Designing a minibinder for an AbrB/MazE/SpoVT family domain

The target is an AbrB/MazE/SpoVT family DNA-binding domain-containing protein from Methanosarcinales.

Target sequence: MVDNEVKDFINREDRDFRVCTSCSGPVLVPLDMARAKPSDIEIKVGDNTLFVSIVMARYTRRIHKSMLDQYMWLLENGQGCELD

Starting binder: SEIRRLLFKLNIIAIMIQEVDPEAQRMFEKALSEAARMYREARSERDRRRVLRLLLRIAREMLRFVRRNRDKEDFSEQERLLREIMERIRRLLS

All structures and binding outcomes here are computed, not measured.

What do the binder substitutions Q18R and E77Q do?

Prediction: Binding is stronger, and this variant becomes the incumbent. The starting design has no reliable placement. Now Arg18 rests against target Thr21, while Gln77 touches target Met33 and hydrogen-bonds to the backbone of Asp32 and Arg35. Unlike glutamate, glutamine can donate hydrogen bonds, which may suit this backbone.

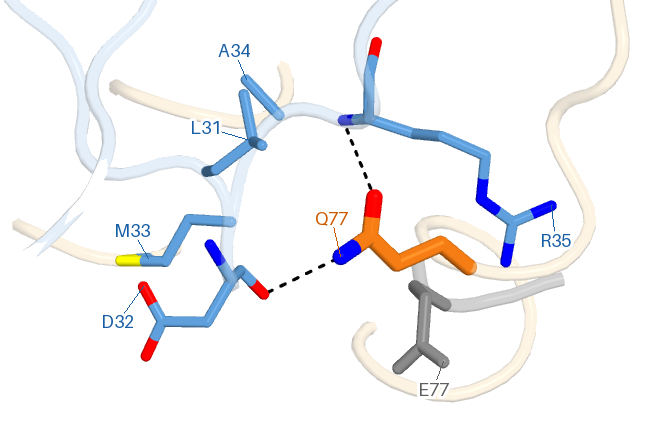
E77Q beside target Asp32, Met33 and Arg35, with the old side chain gray, the new one orange and target residues blue. Throughout, dashed lines are the polar contacts of just the one model drawn; some don't hold up in repeat predictions, and the text doesn't count them.

What about Q25N and S33N, in helix 2?

Prediction: Affinity is about the same, so the incumbent stays. Position 25 loses its hydrogen bond to the target's Thr21 backbone and only grazes Cys23. Position 33 trades contact with target Leu83 for backbone hydrogen bonds to Gly80 and Cys81. Gains and losses may cancel.

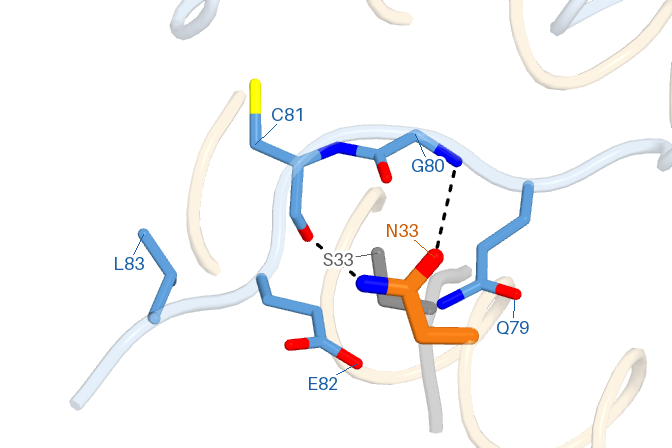
S33N with target Gly80, Cys81 and Leu83.

How does the binder respond to F8V and M86I?

Prediction: Binding hardly changes, and neither substitution is kept. In helix 1, Phe8 lies against target Met33, Tyr71, Leu74 and Leu75. Valine retains only the leucines, suggesting that the ring is dispensable. Position 86 has no lasting target contact either way.

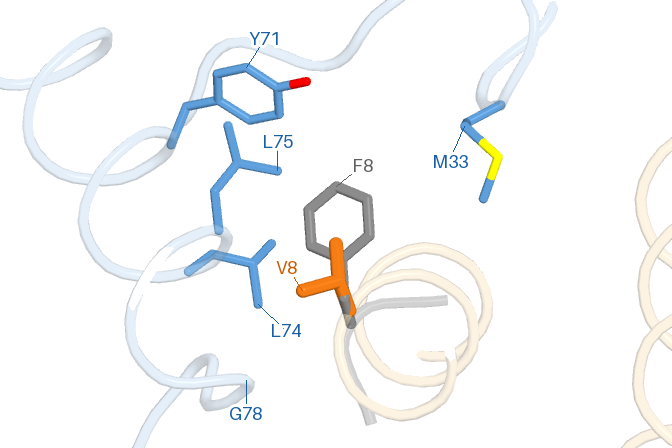
F8V with target Met33, Tyr71, Leu74 and Leu75.

What happens with F8W, E19H and D74K?

Prediction: Affinity is far lower, and the variant, which cannot be placed reliably, is dropped. Binder Glu19 had salt bridges to target Arg18 and Lys37, and loop residue Asp74 to target Arg35. Removing those negative charges could be costly, as could fitting bulky tryptophan into Phe8's site.

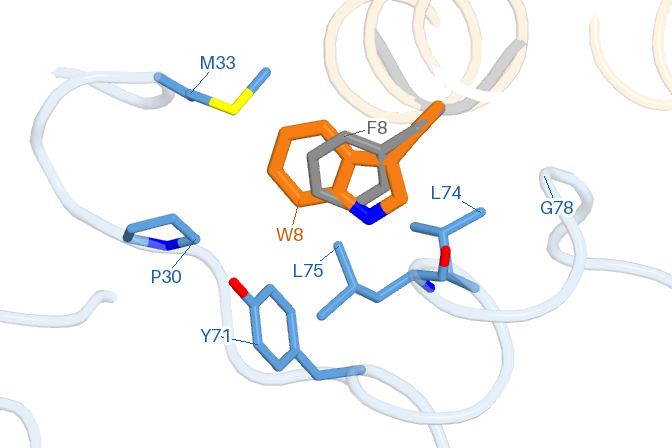
F8W laid onto the earlier design's pose, near target Met33, Tyr71, Leu74 and Leu75.

And R4E with F8L?

Prediction: Binding is much weaker, with no dependable docking, so the incumbent stands. In helix 1, Arg4 lay against target Glu76, which could repel a glutamate. Leucine stays hydrophobic but may fit Phe8's site poorly.

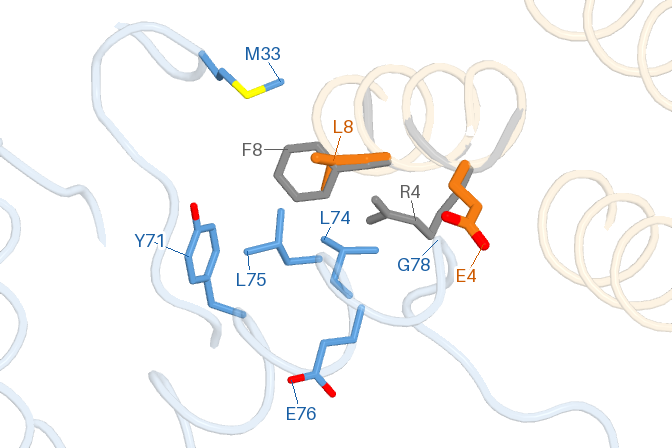
F8L and R4E laid onto the earlier design's pose, near target Leu74, Leu75 and Glu76.

What if R4E is paired with F8V?

Prediction: This variant binds worse than the incumbent and is discarded, its placement again uncertain. Since F8V was tolerated earlier, suspicion falls on the charge reversal beside target Glu76. The loss is smaller than with F8L, so valine seems preferable to leucine here.

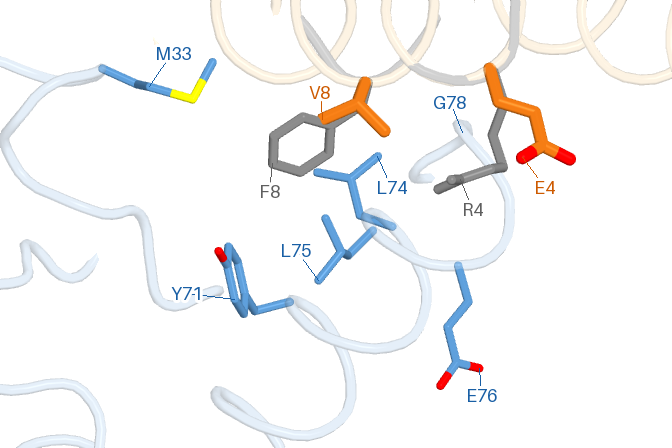
F8V and R4E laid onto the earlier design's pose, near target Leu74, Leu75 and Glu76.

What comes of M16V and L81M?

Prediction: Affinity is higher, and both are carried forward. Val16 in helix 1 keeps methionine's contact with target Ala34. In helix 4, Met81 reaches target Met33, where leucine had no steady partner. That added hydrophobic contact may outweigh the loss of binder Gln25's backbone hydrogen bond.

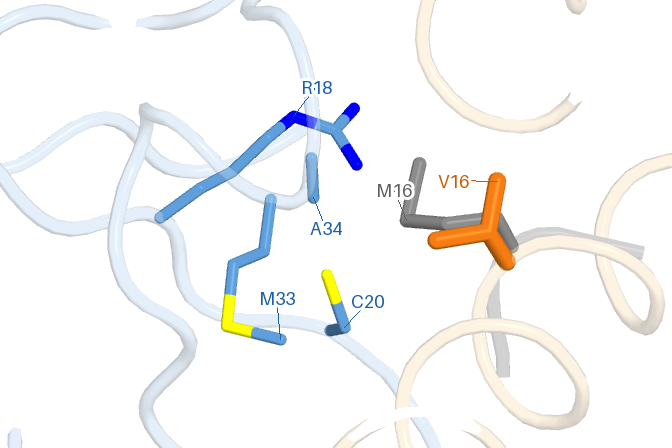
M16V with target Met33 and Ala34.

How do L7W, F8L and R18M fare in helix 1?

Prediction: The variant binds far worse and is rejected, with no trustworthy arrangement on the target. Leu7 sat against target Gly78, Phe8 against the hydrophobic patch around Leu74, and binder Arg18 against Thr21. Tryptophan may crowd the glycine, though F8L also featured in an earlier large loss.

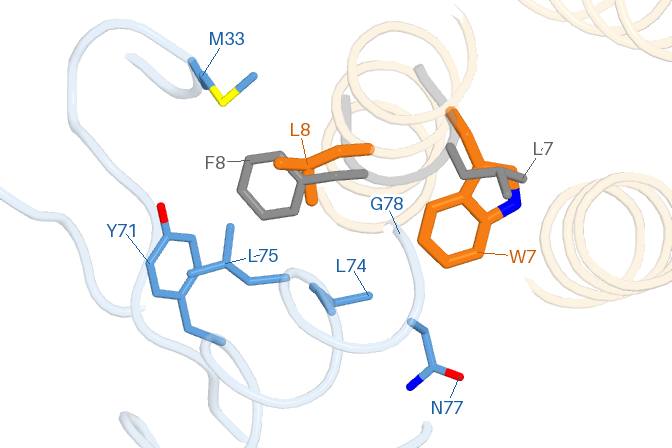
F8L and L7W with target Leu74, Leu75 and Gly78.

What is the effect of K9Q and Q78L?

Prediction: Binding is much weaker and the docking unresolved, so neither is retained. Lys9 in helix 1 leaned on target Met33, and Gln78 in helix 4 hydrogen-bonded to that residue's backbone. Leucine's side chain cannot make that bond, a possible cause alongside the shortening at position 9.

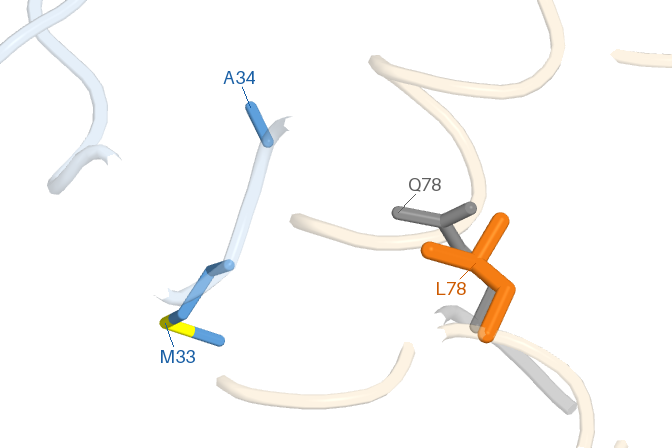
Q78L with target Met33 and Ala34.

What does F8V do alongside E73D?

Prediction: Binding is stronger, giving a new incumbent. Val8 again holds target Leu74 and Leu75. In the binder's loop, Glu73 paired with target Lys37, while Asp73 also pairs with Arg35. Binder Arg4 gains a hydrogen bond to the Leu75 backbone. F8V made little difference earlier, so aspartate may be helping, though it is not tested alone.

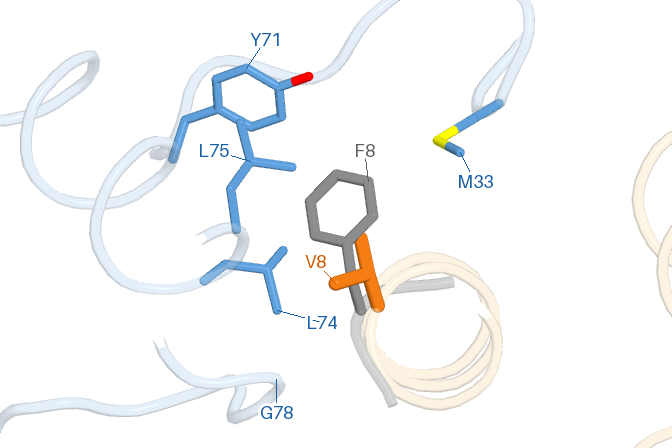
F8V with target Met33, Tyr71, Leu74 and Leu75.

Do M86I and S94N make a difference?

Prediction: Affinity is essentially unchanged, and the incumbent remains. Neither position, in helix 4 and at the binder's tail, steadily touches the target before or after.

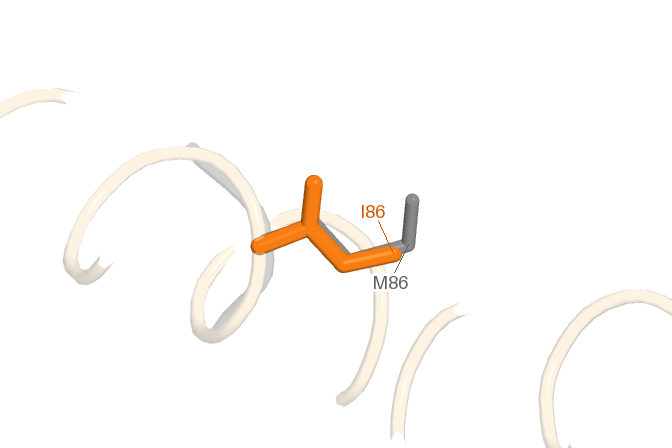
M86I, with no target residue close enough to draw.

What follows from M27R and E29D, in helix 2?

Prediction: The variant binds better and takes over. Glu29 sat near the like-charged target Asp84, whereas the shorter Asp29 rests against target Cys81, perhaps easing repulsion. Position 27 makes no stable target contact with either side chain.

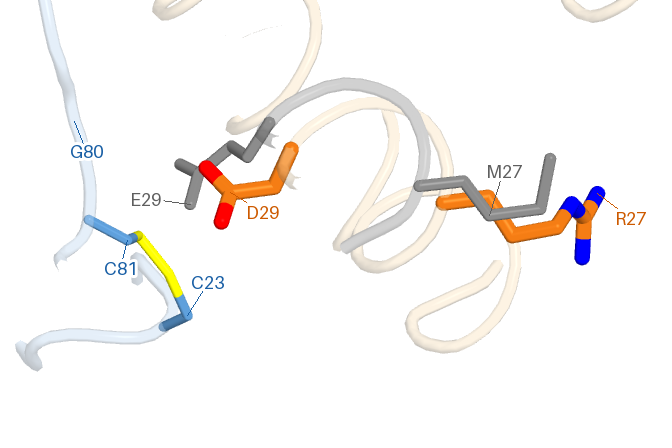
E29D and M27R with target Cys23, Gly80 and Cys81.

How about Q77R and Q78F, in helix 4?

Prediction: Affinity is far lower, and both are discarded. Gln77 hydrogen-bonded to the target backbone at Leu31, Asp32 and Arg35, but arginine bonds only to Ala34. Phe78 lies along target Met33 to Arg35, giving up glutamine's backbone bond. Binder Asp73 and Asp74 also lose their salt bridges. Added bulk apparently cannot replace this polar network.

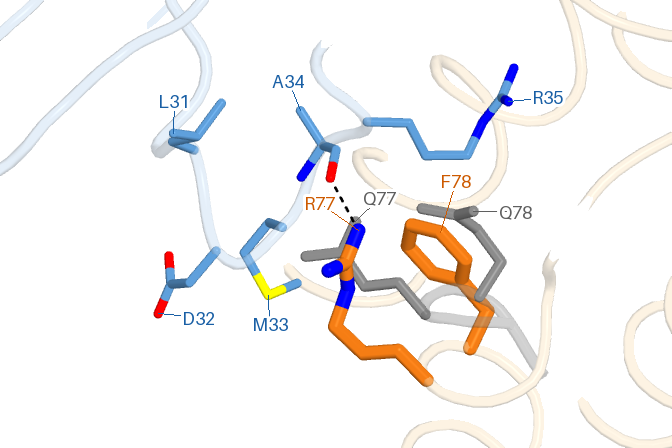
Q77R and Q78F beside target Leu31 through Arg35.

What do N11D and D73Q bring?

Prediction: Binding is weaker, so the incumbent holds. In helix 1, Asp11 keeps most of asparagine's contacts but loses the hydrogen bond to the target's Gly78 backbone, plausibly for lack of a donor. Gln73 replaces the salt bridge to target Lys37 with a hydrogen bond. Either could contribute.

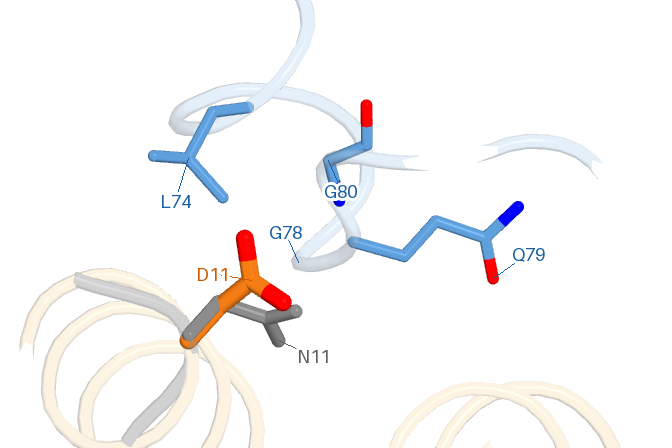
N11D with target Leu74, Gly78, Gln79 and Gly80.

What happens with E34R and L54E?

Prediction: Affinity is higher, and both join the incumbent. These positions, in helices 2 and 3, have no steady target partners before or after, so contacts do not explain the gain.

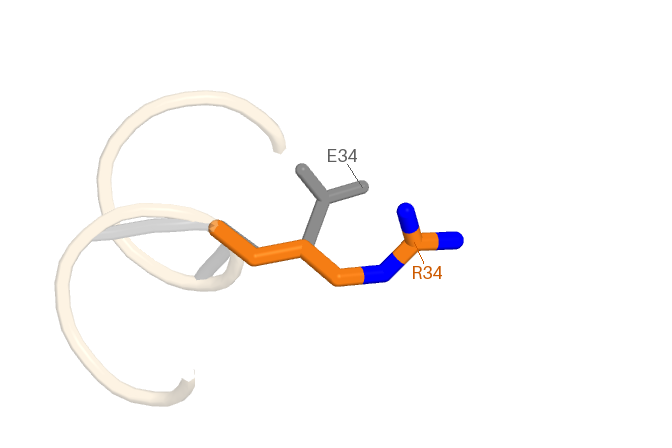
E34R, with no target residue near enough to show.

How does a variant with E23G, Q25A and K72R fare?

Prediction: It binds better and becomes the incumbent. Binder positions 23 and 72 stay clear of the target. Ala25 gives up glutamine's contact with target Cys23, which binder Asp29 now touches, and binder Lys30 meets target Leu83. Helix 2 may settle more favorably, although binder Asn11 and Arg18 lose some contact.

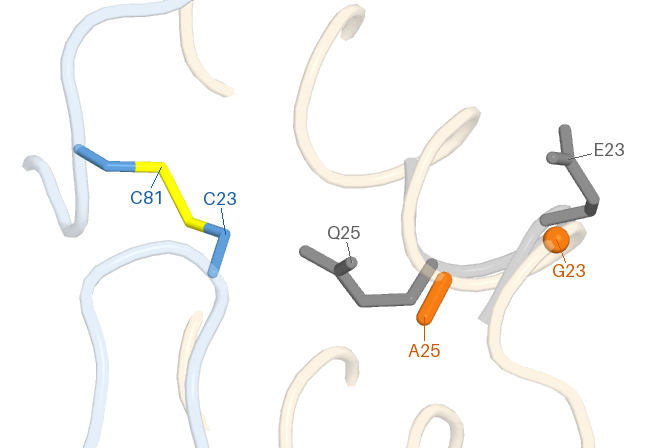
Q25A and E23G with target Cys23 and Cys81.

What do K9R and E19N do in helix 1?

Prediction: Binding is weaker, and neither is adopted. Arg9 loses lysine's contact with target Met33. Neutral Asn19 only brushes target Arg18 and Lys37, where glutamate formed salt bridges. Both losses could matter.

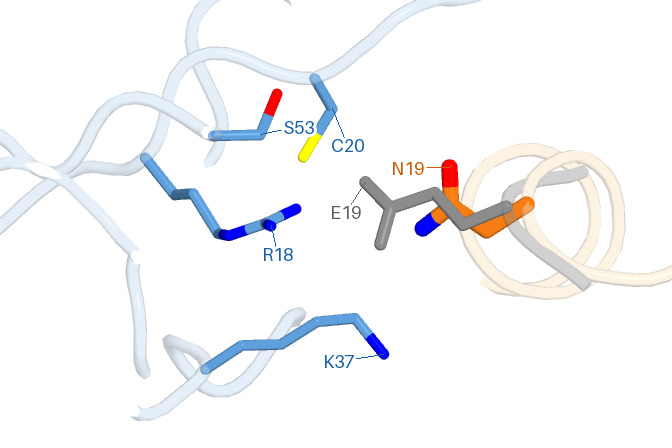
E19N with target Arg18 and Lys37.

The best design overall is the incumbent completed by E23G, Q25A and K72R. It has a confidently modelled interface and is predicted to bind far better than the start.

Final binder: SEIRRLLVKLNIIAIVIREVDPGAARRFDKALSRAARMYREARSERDRRRVLRELLRIAREMLRFVRRNRDRDDFSQQERMLREIMERIRRLLS

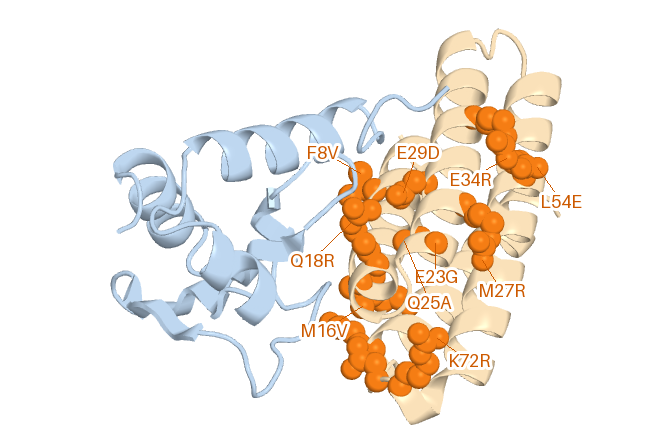
The final complex, with the target pale blue, the binder pale orange and side chains that differ from the start as orange spheres.

The predictions favor hydrophobic side chains against the target's Val29, Met33, Ala34, Leu74 and Leu75, supplied by binder Val8, Ile12, Val16 and Met81. Binder Leu7 meets target Gly78, Lys9 meets Met33, and Ile15 covers Cys20 and Ser22. At position 8, valine or phenylalanine is accommodated, while every variant with leucine or tryptophan is predicted to bind much worse.

They also favor amides facing target backbone: binder Gln77 at Leu31, Asp32 and Arg35, Asn11 at Gly78, and glutamine retained at position 78. Acidic residues at binder positions 19, 73 and 74 suit the target's Arg18, Arg35 and Lys37, while position 29 seems better as the shorter aspartate.

Because the substitutions came in groups, individual effects remain inferences. With that caution, the predictions argue against removing the acids at 19, 73 and 74, placing a negative charge at binder position 4 beside target Glu76, or replacing the backbone-binding amides with charged or hydrophobic side chains.